# Editing a nanobody against phosphoserine phosphatase 1

The target is phosphoserine phosphatase 1: MTEKSARTTILLVRHGECRGNIEGLFRGRSDFSLNETGLRQAREVASELAPMRPEVVLTSPLQRAAQTAAATAEACGVDVKVEEGFNNISLGRWEGQPKKEIARDCPEEWRLWLESPELLRLEGAETLDSVMERSKAALDRAAREHEGGCFAVATHRAVIKPLLAGCIGIRAPYFWRLHMDTASYSVLYFNAVQGYSIYSLNRTGHLADFSTEWE

The starting nanobody, numbered sequentially along its chain, is: QVQLQESGGGLVQAGGSLRLSCTTSGFTSSNYVDSWFRQAPGEEREFVGEIDIKSGSTRYADSVKGRFTISRDNAKNTFYLQMNSLKTEDTAVYYCARGVKGVDLSRPETYWPWGQGTQVTVSS

Backbone model:
């Protein structure tokens, strides 16, 4: 045993499927709940994570994430706790809108979303850099609070991607070079000497099915 | 798996009183709220009231304020709806449900899990 090798395990979970995923809507802060598939996915990820014994499950305040988190917290007999730093990106006027309509009505902003979302600036919306900053701050606090232990975070693809980039120093472009399927999980380690490391990304072997989004 | 189970429903005359219970099996976080909803035939589920498990603070729908009171017995993992001065419009199936603090709890679909429901019938 070495005191300097205390390793913190971090389980990053993307929420299960919701109506917005199936209908091809931009979501942002729109508060979709899990659909029936998403509820099953939440139970599947809970069964997968329970043997890893997370001490707490942190969640975005949005229903789809909180429902996903609650399943794991129940399976492990631990608290679920809302952490605002893991809230989804605010997308302003795009929230709740079909992607097809945005592509038709806002073709230049749509092109930027597809090509370089890290450069996208929408009135009333957050940037990916802002999401990176706040989610990294929340993760750093949680990693210190749970040093040497394990915790889970249920959140969104638009949070996990910039968070990972911030944790390991990936510069743009990164958003479309990472995949985070519904109810997938990723494993990070943290220690005070080396910082964050990615152990695995986008694990889906526990799922009967999942949604992959290319846009 | 957490389960919620309602009991105490029945037939009561207008002006009367009834007490419902909801027992939770399984894990309970201090970060939860426990809530009562009701549903009349042909209508959507309506919020009745809820209690914050940690603080004990309560809130109620306007239609029941002053008549209904929620309390919780932590030792029994049970919370109650005391219904006084009952009216015929209080006739409904009553459900208990759980919410996570910090989530937008303005709609019934944001609560999970739900009990099976208990019928309350108020006769004139």
């Amino acid at each position: 045993m070495t005191e300097k090798s205390a390793r913190t395990t971090i389980l990053l979970v993307r929420h299960g499927e919701c109506r917005g995923n199936i209908e091809g809507l931009f979501r942002g802060r729109s508060d979709f709940s899990l659909n029936e598939t998403g509820l099953r996915q939440a139970r599947e990820v809970a069964s997968e994570l329970a043997p890893m014994r997370p001490e707490v499950v942190l969640t975005s305040p949005l229903q789809r994430a909180a429902q996903t988190a609650a399943a794991t917290a129940e399976a492990c007999g631990v608290d679920v706790k809302v952490e605002e730093g893991f809230n989804n990106i605010s997308l302003g006027r795009w929230e709740g809108q079909p992607k097809k309509e945005i592509a038709r009505d806002c073709p230049e902003e749509w092109r930027l979303w597809l090509e370089s979302p890290e450069l996208l600036r929408l009135e009333g919306a957050e940037t990916l850099d802002s999401v990176m900053e706040r989610s990294k701050a929340a993760l750093d606090r949680a990693a210190r609070e749970h040093e040497g232990g394990c915790f889970a975070v249920a959140t969104h693809r638009a949070v996990i991607k910039p968070l990972l980039a911030g944790c390991i120093g990936i510069r743009a472009p990164y958003f479309w070079r990472l995949h985070m399927d519904t109810a997938s999980y990723s494993v990070l380690y943290f220690n005070a000497v080396q910082g964050y490391s990615i152990y695995s990304l986008n694990r889906t072997g526990h799922l009967a099915d999942f949604s992959t989004e290319w846009e | 798996q957490v389960q919620l189970q309602e009991s105490g429903g029945g037939l009561v005359q207008a002006g009367g009183s009834l007490r419902l219970s909801c027992t939770t099996s399984g894990f309970t976080s201090s970060n939860y709220v426990d809530s009562w909803f009701r549903q009349a035939p042909g209508e959507e589920r309506e919020f009745v009231g809820e209690i914050d498990i940690k603080s004990g603070s309560t809130r109620y729908a306007d239609s029941v304020k002053g008549r209904f009171t929620i309390s919780r017995d932590n030792a029994k993992n049970t919370f109650y709806l005391q219904m006084n001065s009952l009216k015929t419009e209080d006739t409904a199936v009553y459900y208990c449900a759980r919410g996570v603090k910090g989530v937008d709890l303005s709609r019934p679909e944001t609560y999970w899990p739900w009990g099976q429901g208990t019928q309350v019938t108020v006769s004139s």

All structures and binding changes here are computed predictions, not laboratory observations.

1. Q: Is changing the binder's serine 30 to lysine and glycine 102 to leucine harmful or helpful? A: Neither, apparently: predicted binding stays about level, and the start remains the parent. In CDR1, Lys30 gives up a faint contact with target Asp79. In CDR3, Leu102 settles against target Ala66, Val80 and Val82 and makes a backbone hydrogen bond to Gln63. But the binder shifts, and its Tyr32 and Val100 leave target Val80, so gains and losses may cancel.

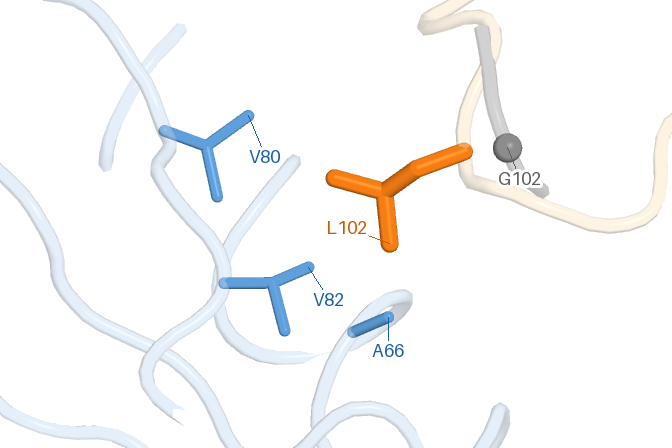
Glycine 102 to leucine near target Ala66, Val80 and Val82, with the old binder overlaid on the new pose (old side chain gray, new orange, target blue). These views use one predicted model apiece and draw its polar contacts as dashes; the description keeps to bonds found in a majority of the models.

2. Q: Assume phenylalanine 27 to arginine and tyrosine 32 to methionine are introduced. Is binding predicted to drop? A: Yes, it is predicted to drop. In the parent's CDR1, Phe27 rests on target Gly77 and Val78, and Tyr32 on target Val80. The variant cannot be placed reliably. Aromatic rings probably suit these nonpolar surfaces better than flexible chains, though neither edit is isolated.

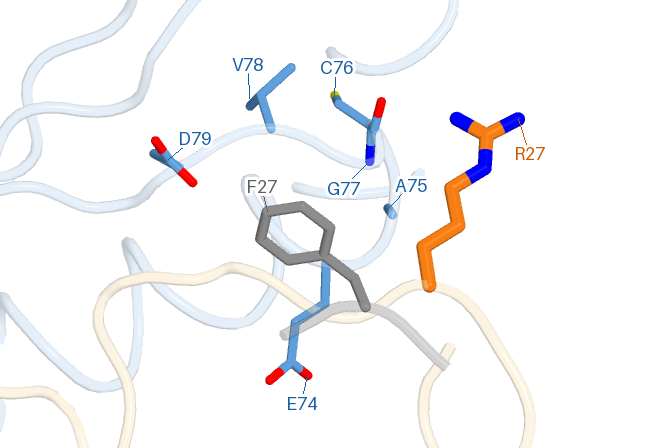
Phenylalanine 27 to arginine, beside the target stretch from Glu74 to Asp79.

3. Q: For the serine 29 to phenylalanine variant, which way does binding move, if at all? A: Sharply downward, by prediction. The parent's Ser29 hydrogen-bonds to Asp79 in a target loop, and the variant has no dependable bound structure. Phenylalanine cannot make that bond, and its large, greasy ring is probably a poor neighbor for a carboxylate.

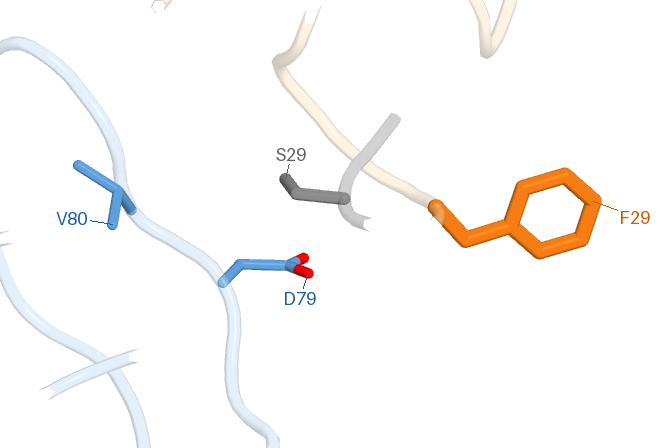
Serine 29 to phenylalanine, with target Asp79 and Val80.

4. Q: Is serine 30 to phenylalanine harmful or helpful? A: Harmful, according to the prediction. The binder's Ser30 only grazes target Asp79. Phe30 finds no lasting partner, and binder Tyr32 loses its contact with target Val80. The ring seems to disturb CDR1 while offering nothing in return.

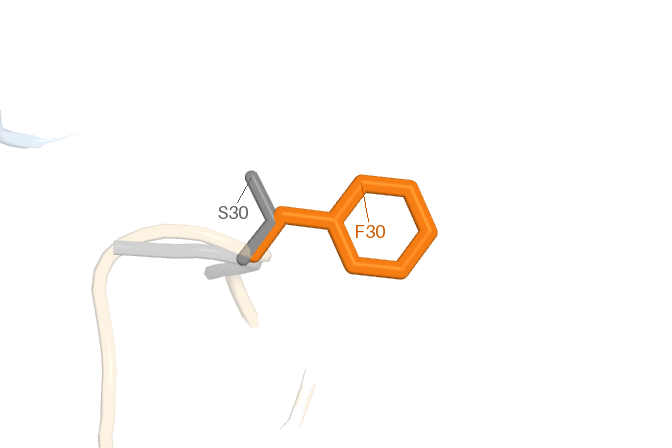
Serine 30 to phenylalanine, with no target residue near enough to draw.

5. Q: Suppose asparagine 31 goes to lysine and tryptophan 112 to methionine. Is binding predicted to drop? A: Yes, the predicted drop is steep. The parent's Asn31 hydrogen-bonds to the backbone of target Val80, while its Trp112 lies against Ala70 on a target helix. No trustworthy placement emerges for the variant. With contacts in both CDR1 and CDR3 altered, either edit or both could be responsible.

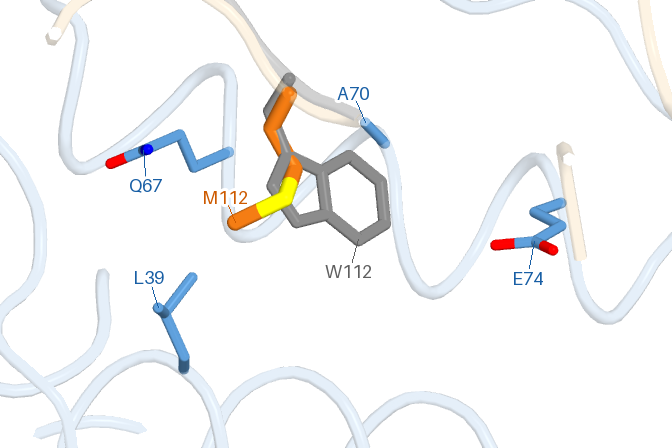
Tryptophan 112 to methionine, overlaid on the parent's pose, with target Leu39, Gln67, Ala70 and Glu74.

6. Q: For tyrosine 32 to aspartate, what is the direction of any change? A: Downward: modelled binding deteriorates greatly. The binder's Tyr32 covers Val80 on a target strand, and with Asp32 the docking becomes uncertain. A short, charged side chain is probably a poor cover for valine. Round 2 also fits a preference for the ring here.

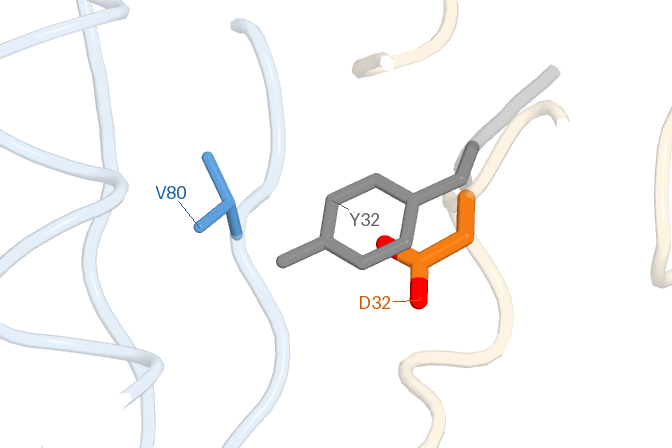
Tyrosine 32 to aspartate, with target Val80.

7. Q: Does aspartate 104 to isoleucine hurt or help? A: It is predicted to hurt badly. Asp104, in the binder's CDR3, sits near target Asp31, so removing its negative charge might be expected to ease repulsion. Yet the variant finds no convincing pose. The contacts do not explain this result.

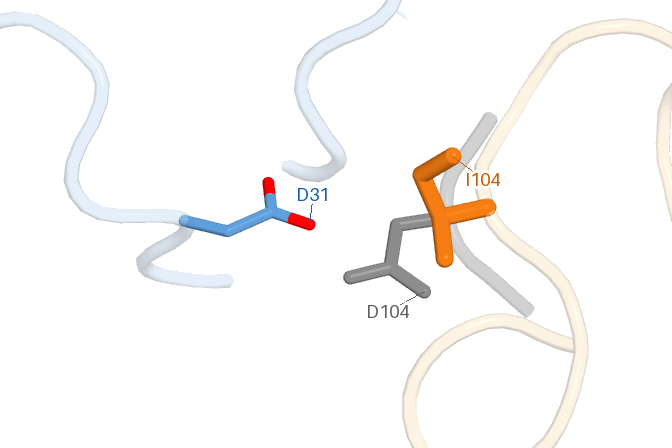
Aspartate 104 to isoleucine, with target Asp31.

8. Q: Assume threonine 110 to serine is introduced. Is binding predicted to drop? A: No, it is predicted to rise, and this variant becomes the parent. Thr110 in CDR3 presses against Gln63 on the target helix, whereas Ser110 only brushes it. Serine keeps the hydroxyl and sheds a methyl group, which suggests that a small, unbranched side chain fits here more comfortably.

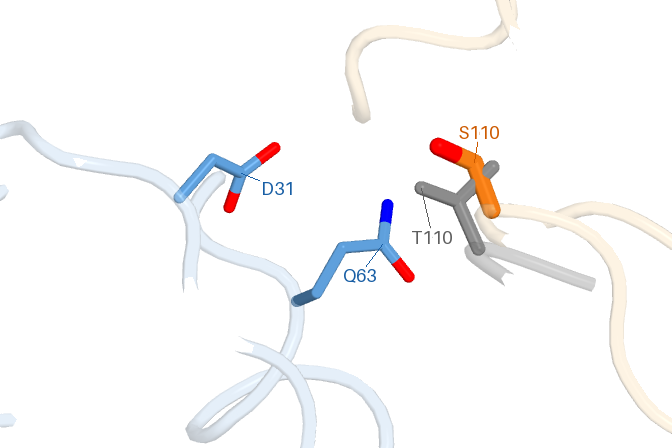
Threonine 110 to serine, with target Asp31 and Gln63.

9. Q: For threonine 28 to isoleucine, which way does binding go, if it changes? A: Upward: predicted binding improves, and Ile28 joins Ser110 in the parent. Neither side chain at this CDR1 position keeps in touch with the target. Elsewhere, binder Ser30 and Tyr32 gain hydrogen bonds to target Asp79 and Glu74 respectively, and binder Trp112 reaches target Ala66, while binder Val100 eases off target Val80. The benefit looks indirect, perhaps arising from the shape of the loop.

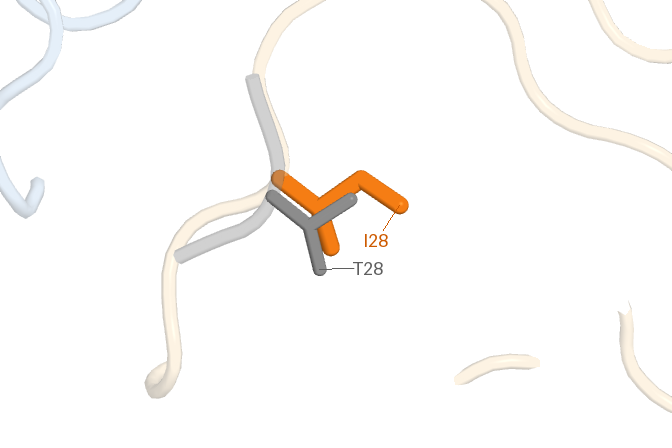
Threonine 28 to isoleucine, with no target residue close enough to show.

10. Q: Is pairing serine 29 to threonine with tryptophan 112 to phenylalanine harmful or helpful? A: Very harmful, the prediction says. Binder Ser29 hydrogen-bonds to target Asp79 and the Val80 backbone, but Thr29 merely leans on Asp79, and binder Ser30 loses its bonds to that residue too. Binder Trp112 spans target Gln63, Ala66, Gln67 and Ala70, while Phe112 holds none of them steadily. Both edits look conservative, yet contacts suffer at both sites, so the blame cannot be divided.

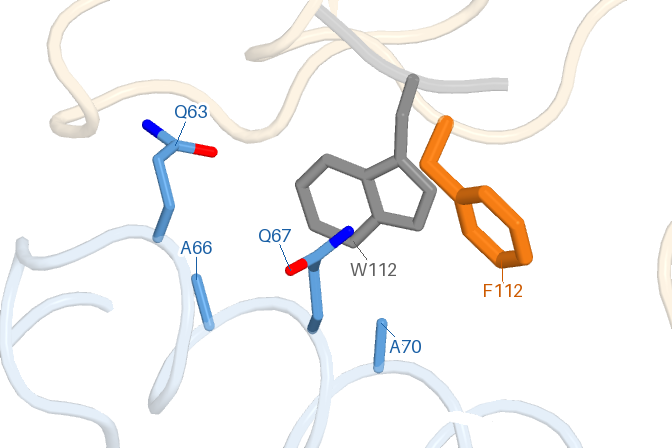
Tryptophan 112 to phenylalanine, with target Gln63, Ala66, Gln67 and Ala70.

11. Q: Suppose serine 110 goes to valine. Is binding predicted to drop? A: Yes, it is predicted to fall a long way. In the current parent, Ser110 makes a backbone hydrogen bond to target Gln63, which Val110 trades for packing. In CDR1, Asn31 gains a bond to target Asp79, but Phe27, Ser29 and Ser30 all lose contacts. As round 8 suggests, a branched side chain may crowd this spot.

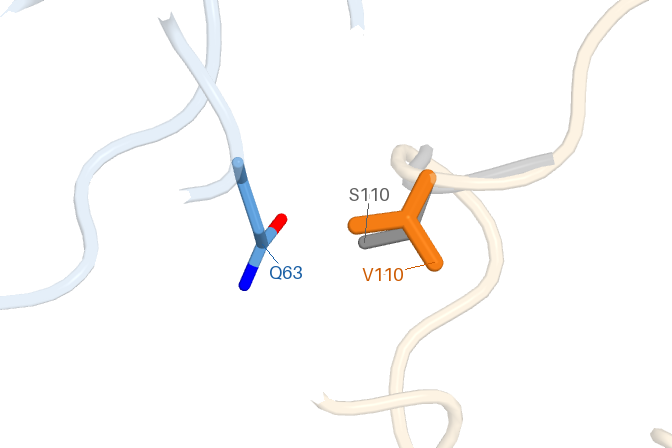
Serine 110 to valine beside target Gln63, with the old binder overlaid on the new pose.

12. Q: For tryptophan 112 to glutamine, what is the direction of any change? A: Downward: computed binding weakens. Binder Gln112 still touches target Ala70 and adds a hydrogen bond to Glu74, but it gives up the rest of tryptophan's reach along the helix. Among other rearrangements, binder Val2 and Phe27 stop packing against target Glu74. A new polar bond apparently cannot replace a broad ring lying over alanines.

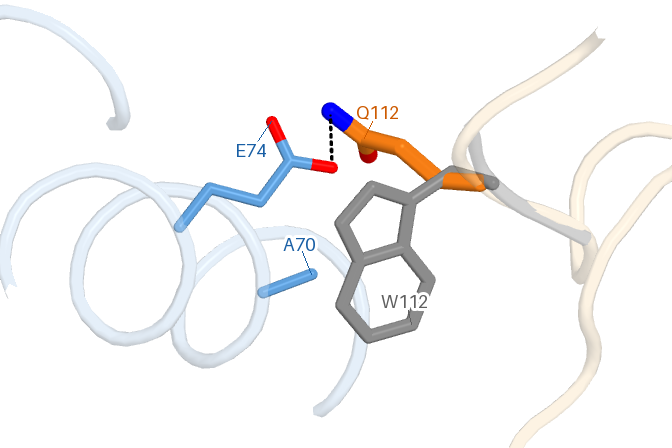
Tryptophan 112 to glutamine near target Ala70 and Glu74, with the old binder overlaid on the new pose.

13. Q: Are valine 100 to leucine and glutamate 109 to aspartate together harmful or helpful? A: Helpful, by prediction, and both CDR3 edits pass into the parent. Binder Val100 hardly reaches target Val80 and Val82, whereas the longer Leu100 nestles against both. Binder Asp109 drops glutamate's glancing contact with target Ser33. Some CDR1 contacts with target Glu74 and Asp79 also go. Better hydrophobic packing plausibly outweighs these losses, though neither edit is tested alone.

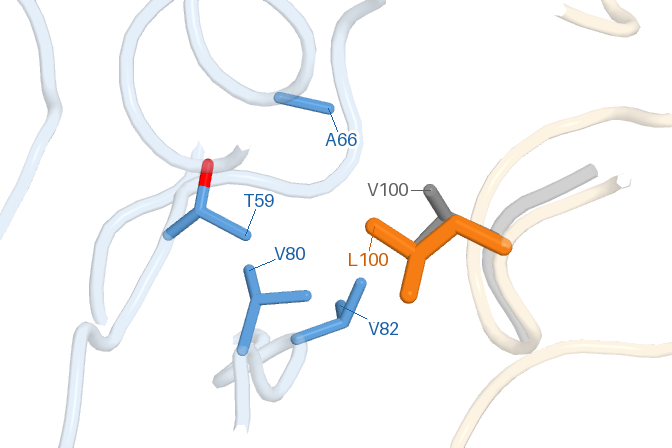
Valine 100 to leucine, with target Thr59, Ala66, Val80 and Val82.

14. Q: Assume valine 103 to phenylalanine is introduced. Is binding predicted to drop? A: Yes, the predicted loss is large. Val103 in CDR3 sits against Pro61 in a target loop. Phe103 keeps that contact and spreads onto target Leu62, Gln63, Ala66 and Val82, with new hydrogen bonds forming elsewhere. These contacts do not account for the loss, although the bulky ring may strain the fit.

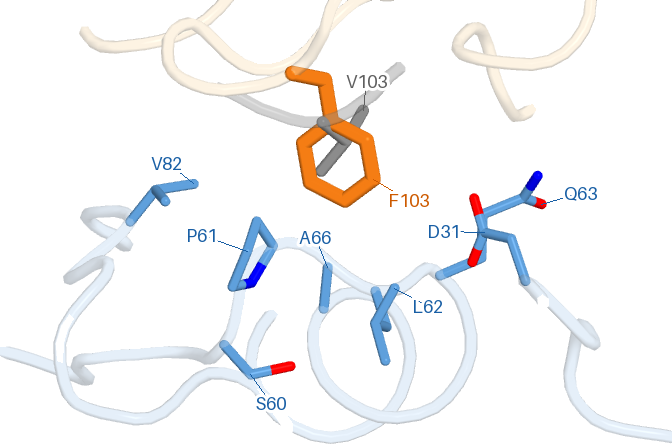
Valine 103 to phenylalanine, with target residues including Pro61, Leu62, Gln63, Ala66 and Val82.

15. Q: For serine 30 to histidine with aspartate 104 to lysine, which way does binding move, if at all? A: Downward: predicted binding deteriorates. Binder His30 preserves the backbone hydrogen bond to target Asp79. Binder Lys104 removes the like-charge pairing with target Asp31 but forms no stable salt bridge. Meanwhile, binder Val103 leaves target Pro61, and binder Trp112 loses a hydrogen bond to target Gln63. Together with round 7, this hints that Asp104 supports the shape of CDR3, though His30 may contribute to the loss.

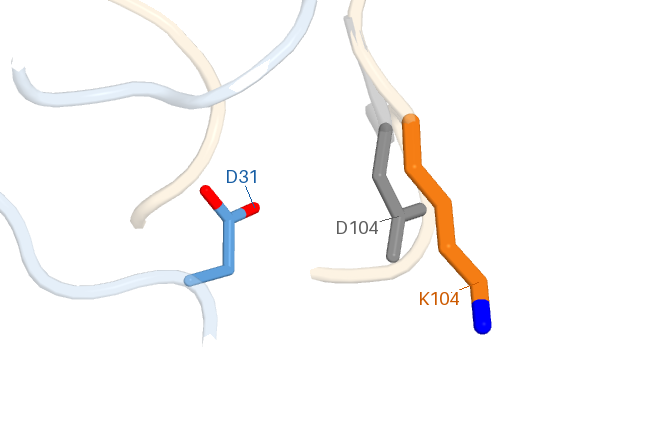
Aspartate 104 to lysine, with target Asp31.

16. Q: Is combining leucine 100 to aspartate with serine 110 to isoleucine harmful or helpful? A: Severely harmful, as modelled. The parent's Leu100 lies on target Val80 and Val82, and its Ser110 skims target Gln63. The variant has no reliable bound arrangement. A charge facing valines and a branched residue at position 110 are both plausible causes, and their effects cannot be separated.

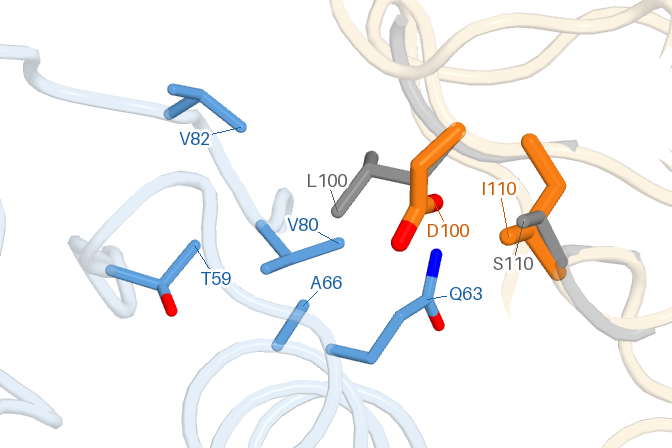
Leucine 100 to aspartate and serine 110 to isoleucine, overlaid on the parent's pose, with target Thr59, Gln63, Ala66, Val80 and Val82.

The best design is the round 13 variant, which carries threonine 28 to isoleucine, valine 100 to leucine, glutamate 109 to aspartate and threonine 110 to serine. It is predicted to bind far better than the start, and its interface is modelled with confidence.

Its sequence is: QVQLQESGGGLVQAGGSLRLSCTTSGFISSNYVDSWFRQAPGEEREFVGEIDIKSGSTRYADSVKGRFTISRDNAKNTFYLQMNSLKTEDTAVYYCARGLKGVDLSRPDSYWPWGQGTQVTVSS

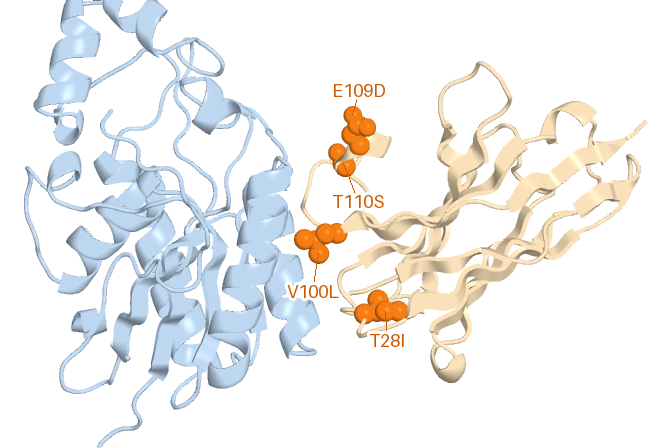
The final complex, with the target pale blue, the binder pale orange and side chains that differ from the start as orange spheres.

For this target, the predictions favor a binder that covers the Val80 and Val82 strand and the helix face from Gln63 to Ala70, while hydrogen-bonding around Asp79. In the binder's CDR1, that means a small hydroxyl at Ser29 for target Asp79, an aromatic Tyr32 over target Val80, and probably a small residue at position 30. The binder's Phe27 ring and Asn31 amide also hold contacts, though they are only edited in pairs, and Ile28 seems to help indirectly.

In CDR3, the predictions favor broad Trp112 along the helix, compact Val103 against target Pro61, small Ser110 beside target Gln63, and hydrophobic Leu100 on the strand, the last tested alongside Asp109. They also favor keeping Asp104 despite its acidic neighbor on the target. They argue against phenylalanine at binder positions 29, 30 and 103, branching at 110, smaller substitutes for Trp112, and charges facing the target's valines. Extra contacts alone are no guarantee of better predicted binding.